Interviewer: The target is a Paenibacillus beta-ketoacyl synthase N-terminal domain-containing protein: MKTELTFNVLYSGTRSGGENQSLVDIAIAQMEANRQWLTDLDVLVLCHHANTSHAERNCAKIRRALDLLDTLPLTLGHSGSQAFSHALSLLEWLMSGGEYRRAVCILADEEFGQNGLPLPVQENPLSIIEIMPL

The starting binder is a nanobody: QVQLQESGGGLVQPGGSLRLSCAASGSISGINIMGWYRQPPGKQREWVATIRRRDRKKYADSVKGRFAISRDNAKNTVYLQMNDLKPEDTAVYYCNARDNLDVSWGQGTQVTVSS

Predicted complex (target, then binder):
Amino acid sequence: MKTELTFNVLYSGTRSGGENQSLVDIAIAQMEANRQWLTDLDVLVLCHHANTSHAERNCAKIRRALDLLDTLPLTLGHSGSQAFSHALSLLEWLMSGGEYRRAVCILADEEFGQNGLPLPVQENPLSIIEIMPL
Amino acid sequence: QVQLQESGGGLVQPGGSLRLSCAASGSISGINIMGWYRQPPGKQREWVATIRRRDRKKYADSVKGRFAISRDNAKNTVYLQMNDLKPEDTAVYYCNARDNLDVSWGQGTQVTVSS
């Protein structure tokens, strides 16, 4: 049985192409400054266009930096622009059982080189979205 | 590798109480979440209760107010106190433990509530 979801945009911004700070590091800074967003968090979702291994390391970095090790990590990197839609589909199923009631999804659409540093691009959008069952 | 052993199940009359135990052993240092699930006869396994870091607890609506989850870190044991038991609480109860994405399950303990 699926459940209907609501979502609330907590943060929306961009990183200019000349900046060295990754979108993941910007997300950590925003969430650290707004710790009320992390209250009773059950699932942390990272939607990342880059390769899966890099996305998983970044999700772990976020969880460790923000003391969220008791959240369920979900990484969605393989879908590109459809990653958020896939995340919502998984959350509809996951939240139908009642155990998971609050998720935060980080949409960090940037690519990384082999050295693990973000590739220079013009602008990279970052969104942080709260997702809950209706 | 984590090993989980449930105990404390049995036969009880409606309105009665039972306390389930789940002892964890092995590589337990990374466990962040422990919980209880149950599988009623002929139905799929369903979530019952979870305990997280800093004793953050959650319960399924069907058991809220009647069941209480707790843990004893010295014994690496999680408990489920079940009060005011009803026939619909009849199920095999499973403990689980989560270390990031790694989930370990116990073998289950039968609880039967029969008038």
């Amino acid at each position: 049985m699926k459940t209907e979801l609501t979502f609330n945009v907590l943060y929306s911004g961009t990183r200019s192409g000349g900046e060295n700070q990754s979108l993941v590091d910007i997300a950590i800074a925003q969430m650290e400054a707004n710790r009320q967003w992390l209250t009773d968090l059950d699932v942390l979702v990272l939607c990342h266009h880059a390769n899966t291994s890099h996305a998983e390391r970044n999700c772990a970095k976020i969880r460790r930096a923000l003391d969220l090790l008791d959240t369920l990590p979900l990484t969605l990197g393989h879908s590109g622009s459809q990653a958020f839609s896939h995340a919502l589909s998984l959350l509809e199923w996951l939240m139908s059982g009642g155990e998971y009631r609050r998720a935060v999804c980080i949409l960090a659409d940037e690519e990384f080189g082999q050295n693990g540093l973000p590739l220079p691009v013009q602008e990279n959008p970052l969104s942080i979205i709260e997702i809950m069952p209706l | 590798q984590v090993q989980l052993q449930e105990s404390g199940g049995g036969l009880v009359q409606p309105g009665g109480s039972l306390r389930l135990s789940c002892a964890a052993s092995g590589s337990i240092s990374g466990i962040n979440i422990m919980g209880w699930y149950r599988q009623p006869p002929g139905k799929q396994r369903e979530w019952v209760a979870t305990i997280r870091r800093r004793d953050r607890k959650k319960y399924a609506d069907s058991v809220k107010g009647r069941f209480a989850i707790s843990r004893d870190n010295a014994k690496n044991t999680v408990y489920l106190q079940m009060n005011d038991l009803k026939p619909e609480d009849t199920a095999v109860y499973y403990c689980n433990a989560r270390d990031n994405l790694d989930v370990s399950w116990g073998q289950g303990t039968q609880v039967t509530v029969s008038s």

How does it sit?

Designer: All structures and binding changes here are computational predictions, not observations. Numbering each chain sequentially, the binder's CDR2 loop sets positive side chains against target Asp40, Asp42, Asp67 and Asp70. CDR1 rests on target Leu69 and Asp70, the framework meets target Gly98 and Glu99, and CDR3 reaches target Arg63, Glu99 and Tyr100. Each step is compared with the reference, the best design so far.

Interviewer: Binder Arg54 forms a salt bridge with target Asp67. Does R54N make the binder stick better?

Designer: No, predicted binding worsens. Asparagine only grazes target Asp70, and binder Arg56 loses its bridge to that residue. The lost charge pairing is probably responsible.

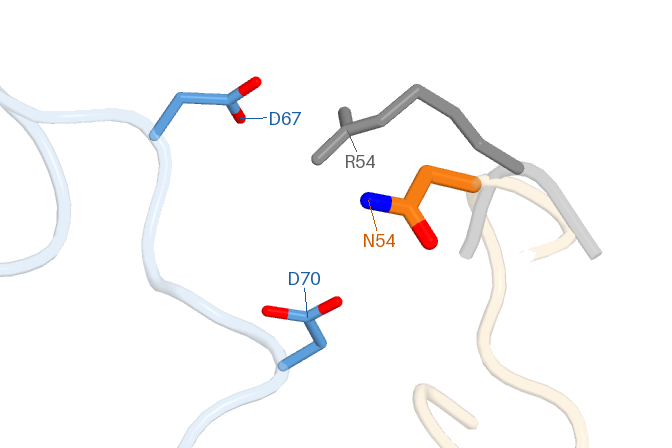
R54N is shown near target Asp67 and Asp70, with the old side chain gray, the new one orange and target residues blue. Here and below, any dashes link polar atoms that lie close in one sampled model; the description keeps to bonds found in a majority of the models.

Interviewer: Binder Arg53 just brushes target Asp70. Does R53S make a weaker binder?

Designer: Not weaker, just about equivalent in the prediction. Serine brushes the same residue, suggesting arginine contributes little in this pose.

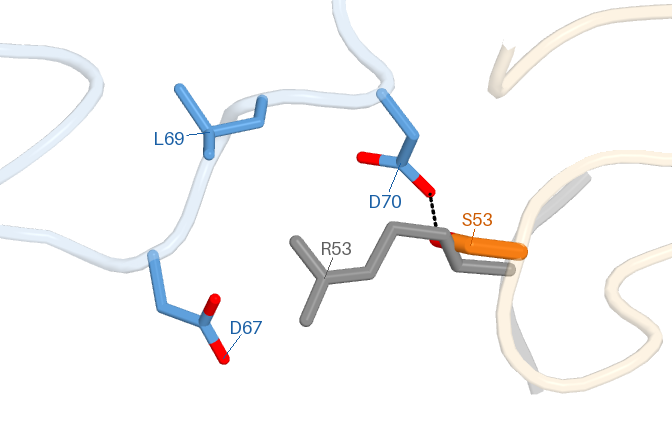
R53S is shown with target Asp67, Leu69 and Asp70.

Interviewer: Binder Arg98, in CDR3, pairs with target Glu99 and hydrogen-bonds to target Tyr100. Is R98G worth pursuing?

Designer: No, it is predicted to bind far worse. No reliable pose emerges, so removing the side chain may remove an anchor.

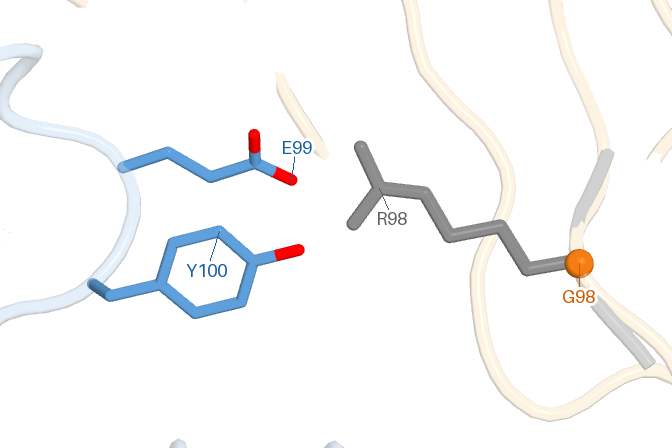
R98G is overlaid on the earlier pose beside target Glu99 and Tyr100.

Interviewer: Binder Arg52 bridges to target Asp42 and rests against Asp70. Does R52K improve binding?

Designer: No, computed binding stays roughly where it was. Lysine keeps both contacts, so its positive charge apparently suffices.

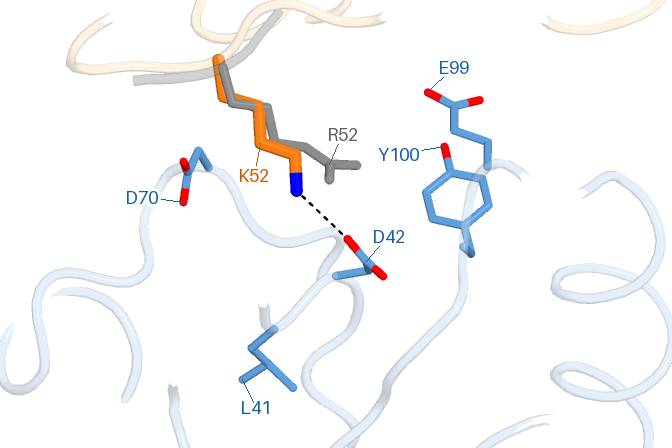
R52K is shown with target Asp42 and Asp70.

Interviewer: Binder Asn100 hydrogen-bonds to Arg63 in a target helix. Does N100G weaken binding?

Designer: It is predicted to strengthen it, in fact, and becomes the reference. Glycine only skims Leu72 and Pro73 on a target strand, so contacts don't explain the gain. Perhaps CDR3 settles more easily.

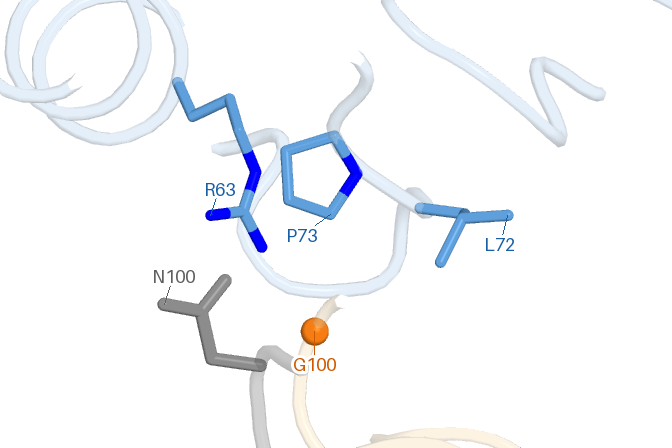
N100G is shown with target Arg63, Leu72 and Pro73.

Interviewer: Binder Arg54 still pairs with target Asp67. Is R54G worth taking further?

Designer: No, modelled binding is worse. Glycine makes no lasting target contact, again suggesting the salt bridge matters.

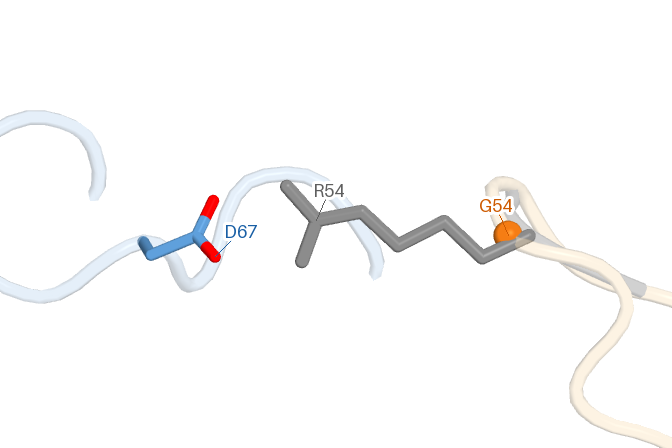
R54G is shown with target Asp67.

Interviewer: Binder Arg52 now bonds to the backbones of target Asp42 and Asp70, besides its salt bridge. Does R52K help this reference stick?

Designer: No, predicted binding is about the same. Lysine lacks those backbone bonds but keeps the bridge, which seems more important. Arginine stays.

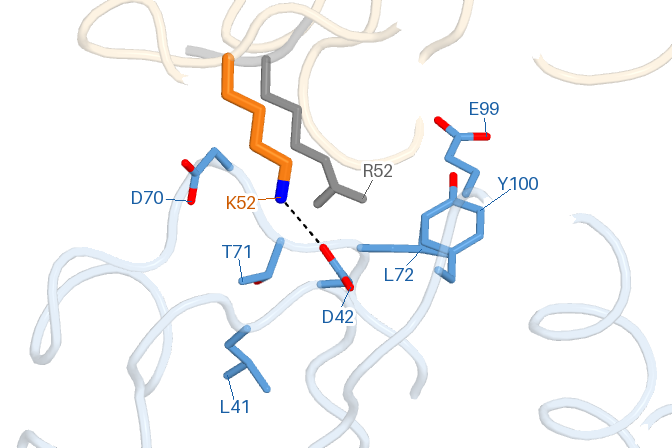
R52K is shown among target Asp42, Asp70 and their neighbors.

Interviewer: Binder Gly100 lightly touches target Leu72 and Pro73. Does G100K give a weaker binder?

Designer: Yes, a weaker one by prediction, although lysine lies against target Pro73. It may restrict the loop or bring unwelcome positive charge near target Arg63.

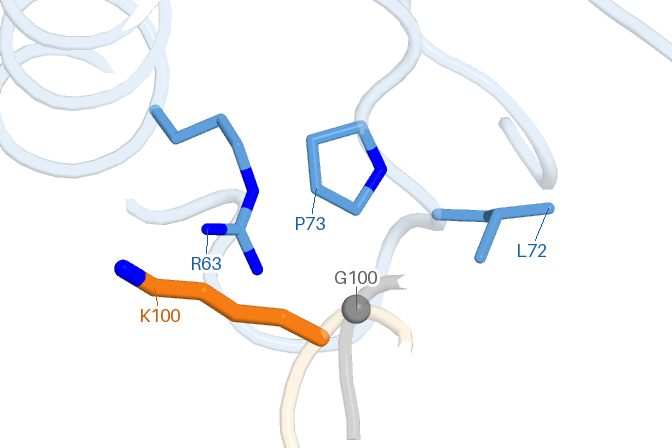
G100K is shown with target Arg63, Leu72 and Pro73.

Interviewer: Binder Arg52 holds target Asp42 and Asp70. Is the replacement R52N worth pursuing?

Designer: No, expected binding is far worse, with no dependable pose. Asparagine is short and neutral, so it probably cannot stand in for the salt bridge.

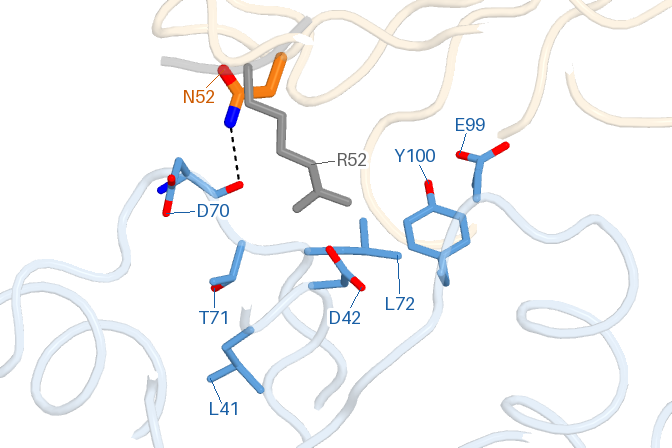
R52N is shown with target Asp42 and Asp70.

Interviewer: Binder Arg98 now lies against target Leu72 and bonds to target Tyr100. Does R98T tighten binding?

Designer: No, predicted binding falls sharply, and the placement is uncertain. Threonine likely lacks the reach for those partners.

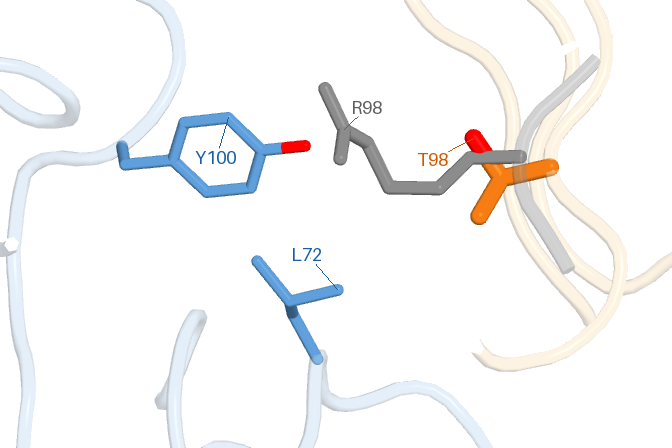
R98T is overlaid on the earlier pose beside target Leu72 and Tyr100.

Interviewer: Starting from those same contacts, does R98H weaken the binder?

Designer: Yes, greatly, in the prediction, and no trustworthy pose appears. Histidine can hydrogen-bond, but presumably matches neither arginine's length nor its charge.

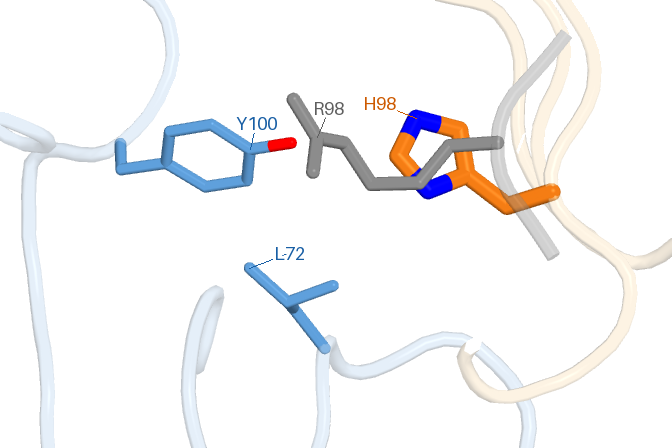
R98H is shown with target Leu72 and Tyr100.

Interviewer: Binder Thr50 bonds to target Glu99, binder Arg98 meets target Leu72 and Tyr100, and binder Leu101 grazes target Pro73 and Leu74. Is T50R+R98M+L101V worth pursuing?

Designer: No, it is computed to bind far worse, without a settled pose. Losing binder Arg98 is a plausible cause, but these replacements cannot be judged separately.

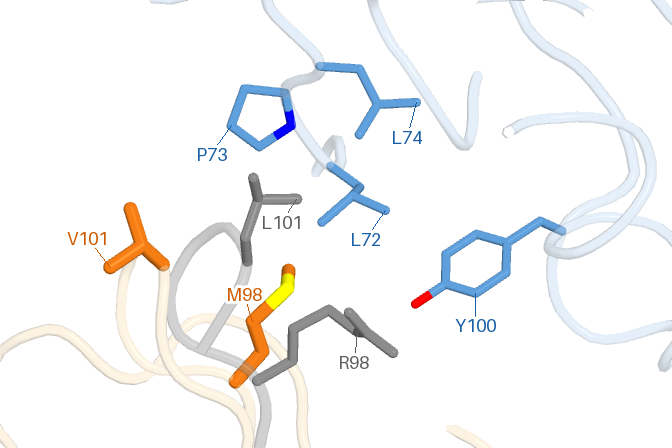
R98M+L101V is overlaid on the earlier pose beside target Leu72, Pro73, Leu74 and Tyr100.

Interviewer: Returning to binder Arg54 and its bridge to target Asp67, does R54D improve the hold?

Designer: No, predicted binding is far worse, and the pose is unresolved. Aspartate probably repels this acidic loop, which would explain why it costs more than the neutral replacements.

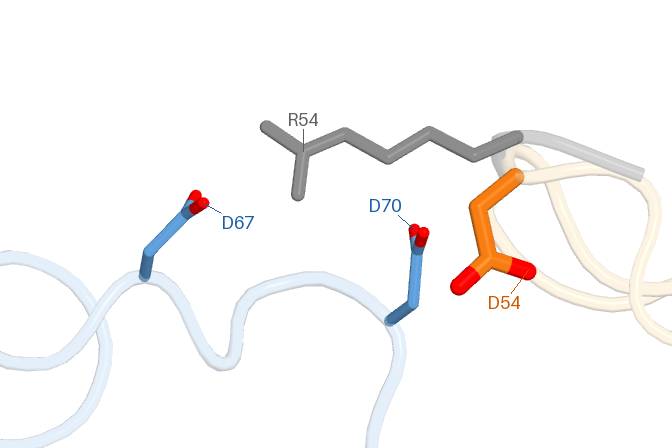
R54D is shown with target Asp67 and Asp70.

Interviewer: Binder Lys58, in CDR2, pairs with target Asp42. Does K58R make binding weaker?

Designer: Not weaker but stronger, as modelled, and this becomes the reference. Arginine keeps the bridge, bonds to target Asp40's backbone and leans on target Arg101 despite their like charges. Its broad, flat tip may engage more partners. At target Glu99, binder Tyr37 gains packing while binder Thr50 loses its bond.

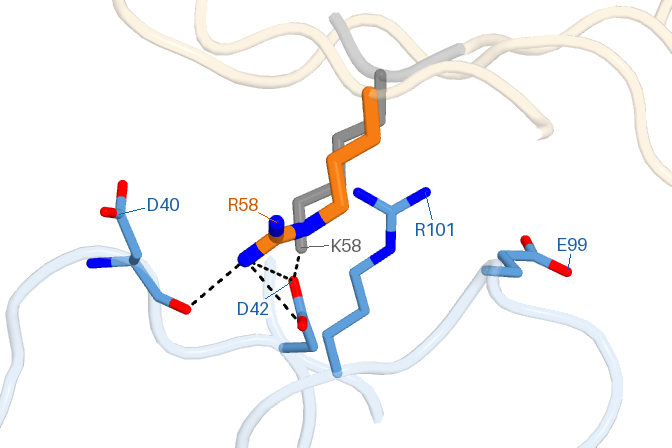
K58R is shown with target Asp40, Asp42, Glu99 and Arg101.

Interviewer: Binder Arg52 bridges to target Asp42 and bonds to target Asp70's backbone. Is R52H worth keeping?

Designer: No, it is expected to bind far worse. Histidine retains the contacts with target Asp70 but loses the bridge, probably because it is mostly uncharged. Some CDR1 packing also disappears.

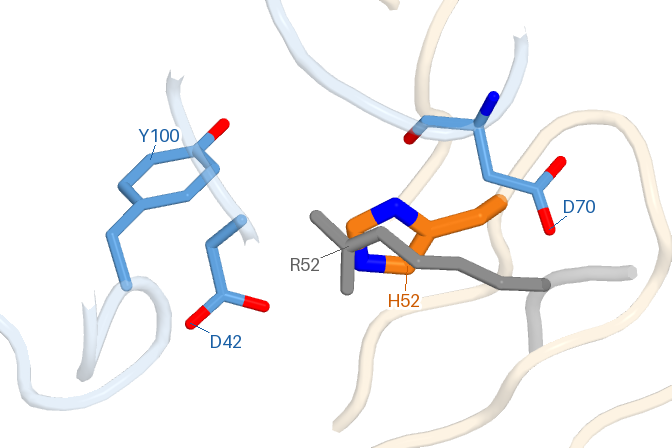
R52H is shown with target Asp42, Asp70 and Tyr100.

Interviewer: Binder Asn32 rests on target Leu69 and Asp70, binder Ile33 on target Asp70, and binder Leu101 on target Pro73. Does N32T+I33V+L101A make it stick better?

Designer: Yes, predicted binding improves, giving a new reference. All three keep that packing, and threonine adds hydrogen bonds to target Asp70 and the Leu69 backbone. Binder Arg53 gains a bridge to target Asp70, and binder Thr50 and Arg58 bond to target Glu99. Smaller side chains may allow closer seating, though no single replacement can take the credit.

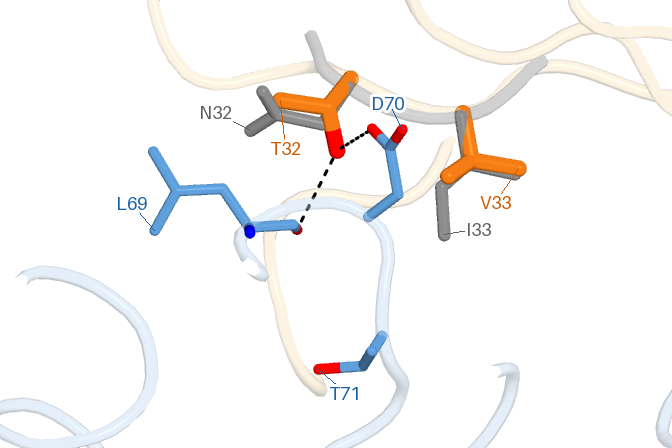
N32T+I33V is shown with target Leu69, Asp70 and Thr71.

Interviewer: Binder Arg53 now bridges to target Asp67 and Asp70. Does R53V make a weaker binder?

Designer: Yes, it is predicted to be weaker. Valine offers only a backbone hydrogen bond to target Asp70, and binder Thr32 loses its hydrogen bonds. Arginine probably matters now because it forms bridges it lacks in the starting design, where serine is tolerated.

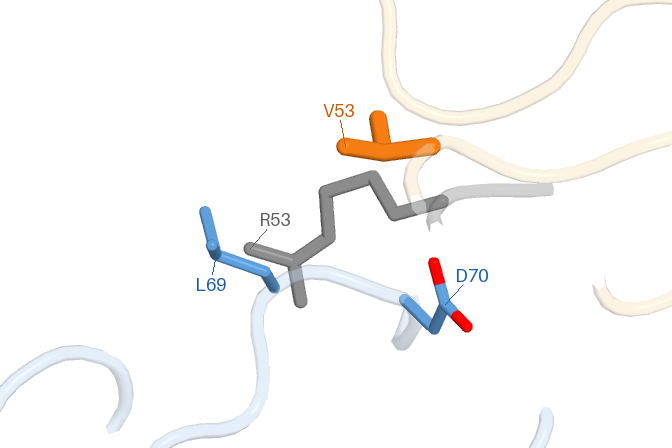
R53V is shown beside target Leu69 and Asp70, with the old binder overlaid on the new pose.

Interviewer: Which design comes out best overall?

Designer: The one carrying N32T+I33V+K58R+N100G+L101A, with a confidently modelled interface and far better predicted binding than the start: QVQLQESGGGLVQPGGSLRLSCAASGSISGITVMGWYRQPPGKQREWVATIRRRDRKRYADSVKGRFAISRDNAKNTVYLQMNDLKPEDTAVYYCNARDGADVSWGQGTQVTVSS

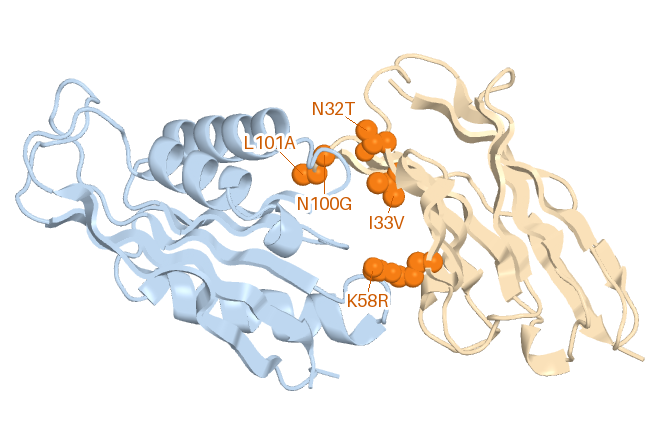
The final complex shows the target in pale blue, the binder in pale orange and the changed side chains as orange spheres.

Interviewer: What does this target want from a binder?

Designer: The predictions favor long, positive side chains facing its acidic loops: arginine or lysine at binder 52 and preferably arginine at 58 for target Asp42, with arginines at binder 53 and 54 for the target's Asp67 to Asp70 stretch. They also favor keeping binder Arg98, which in the final design lies against target Leu72 and bonds to the backbones of target Asp70 and Thr71.

Around these, they favor compact binder residues: glycine at 100 and, as a set, Thr32, Val33 and Ala101. They argue against replacing binder Arg98, removing the charge at 52 or 54, breaking the bridges at 53 once formed, and placing lysine at 100 or, especially, aspartate at 54.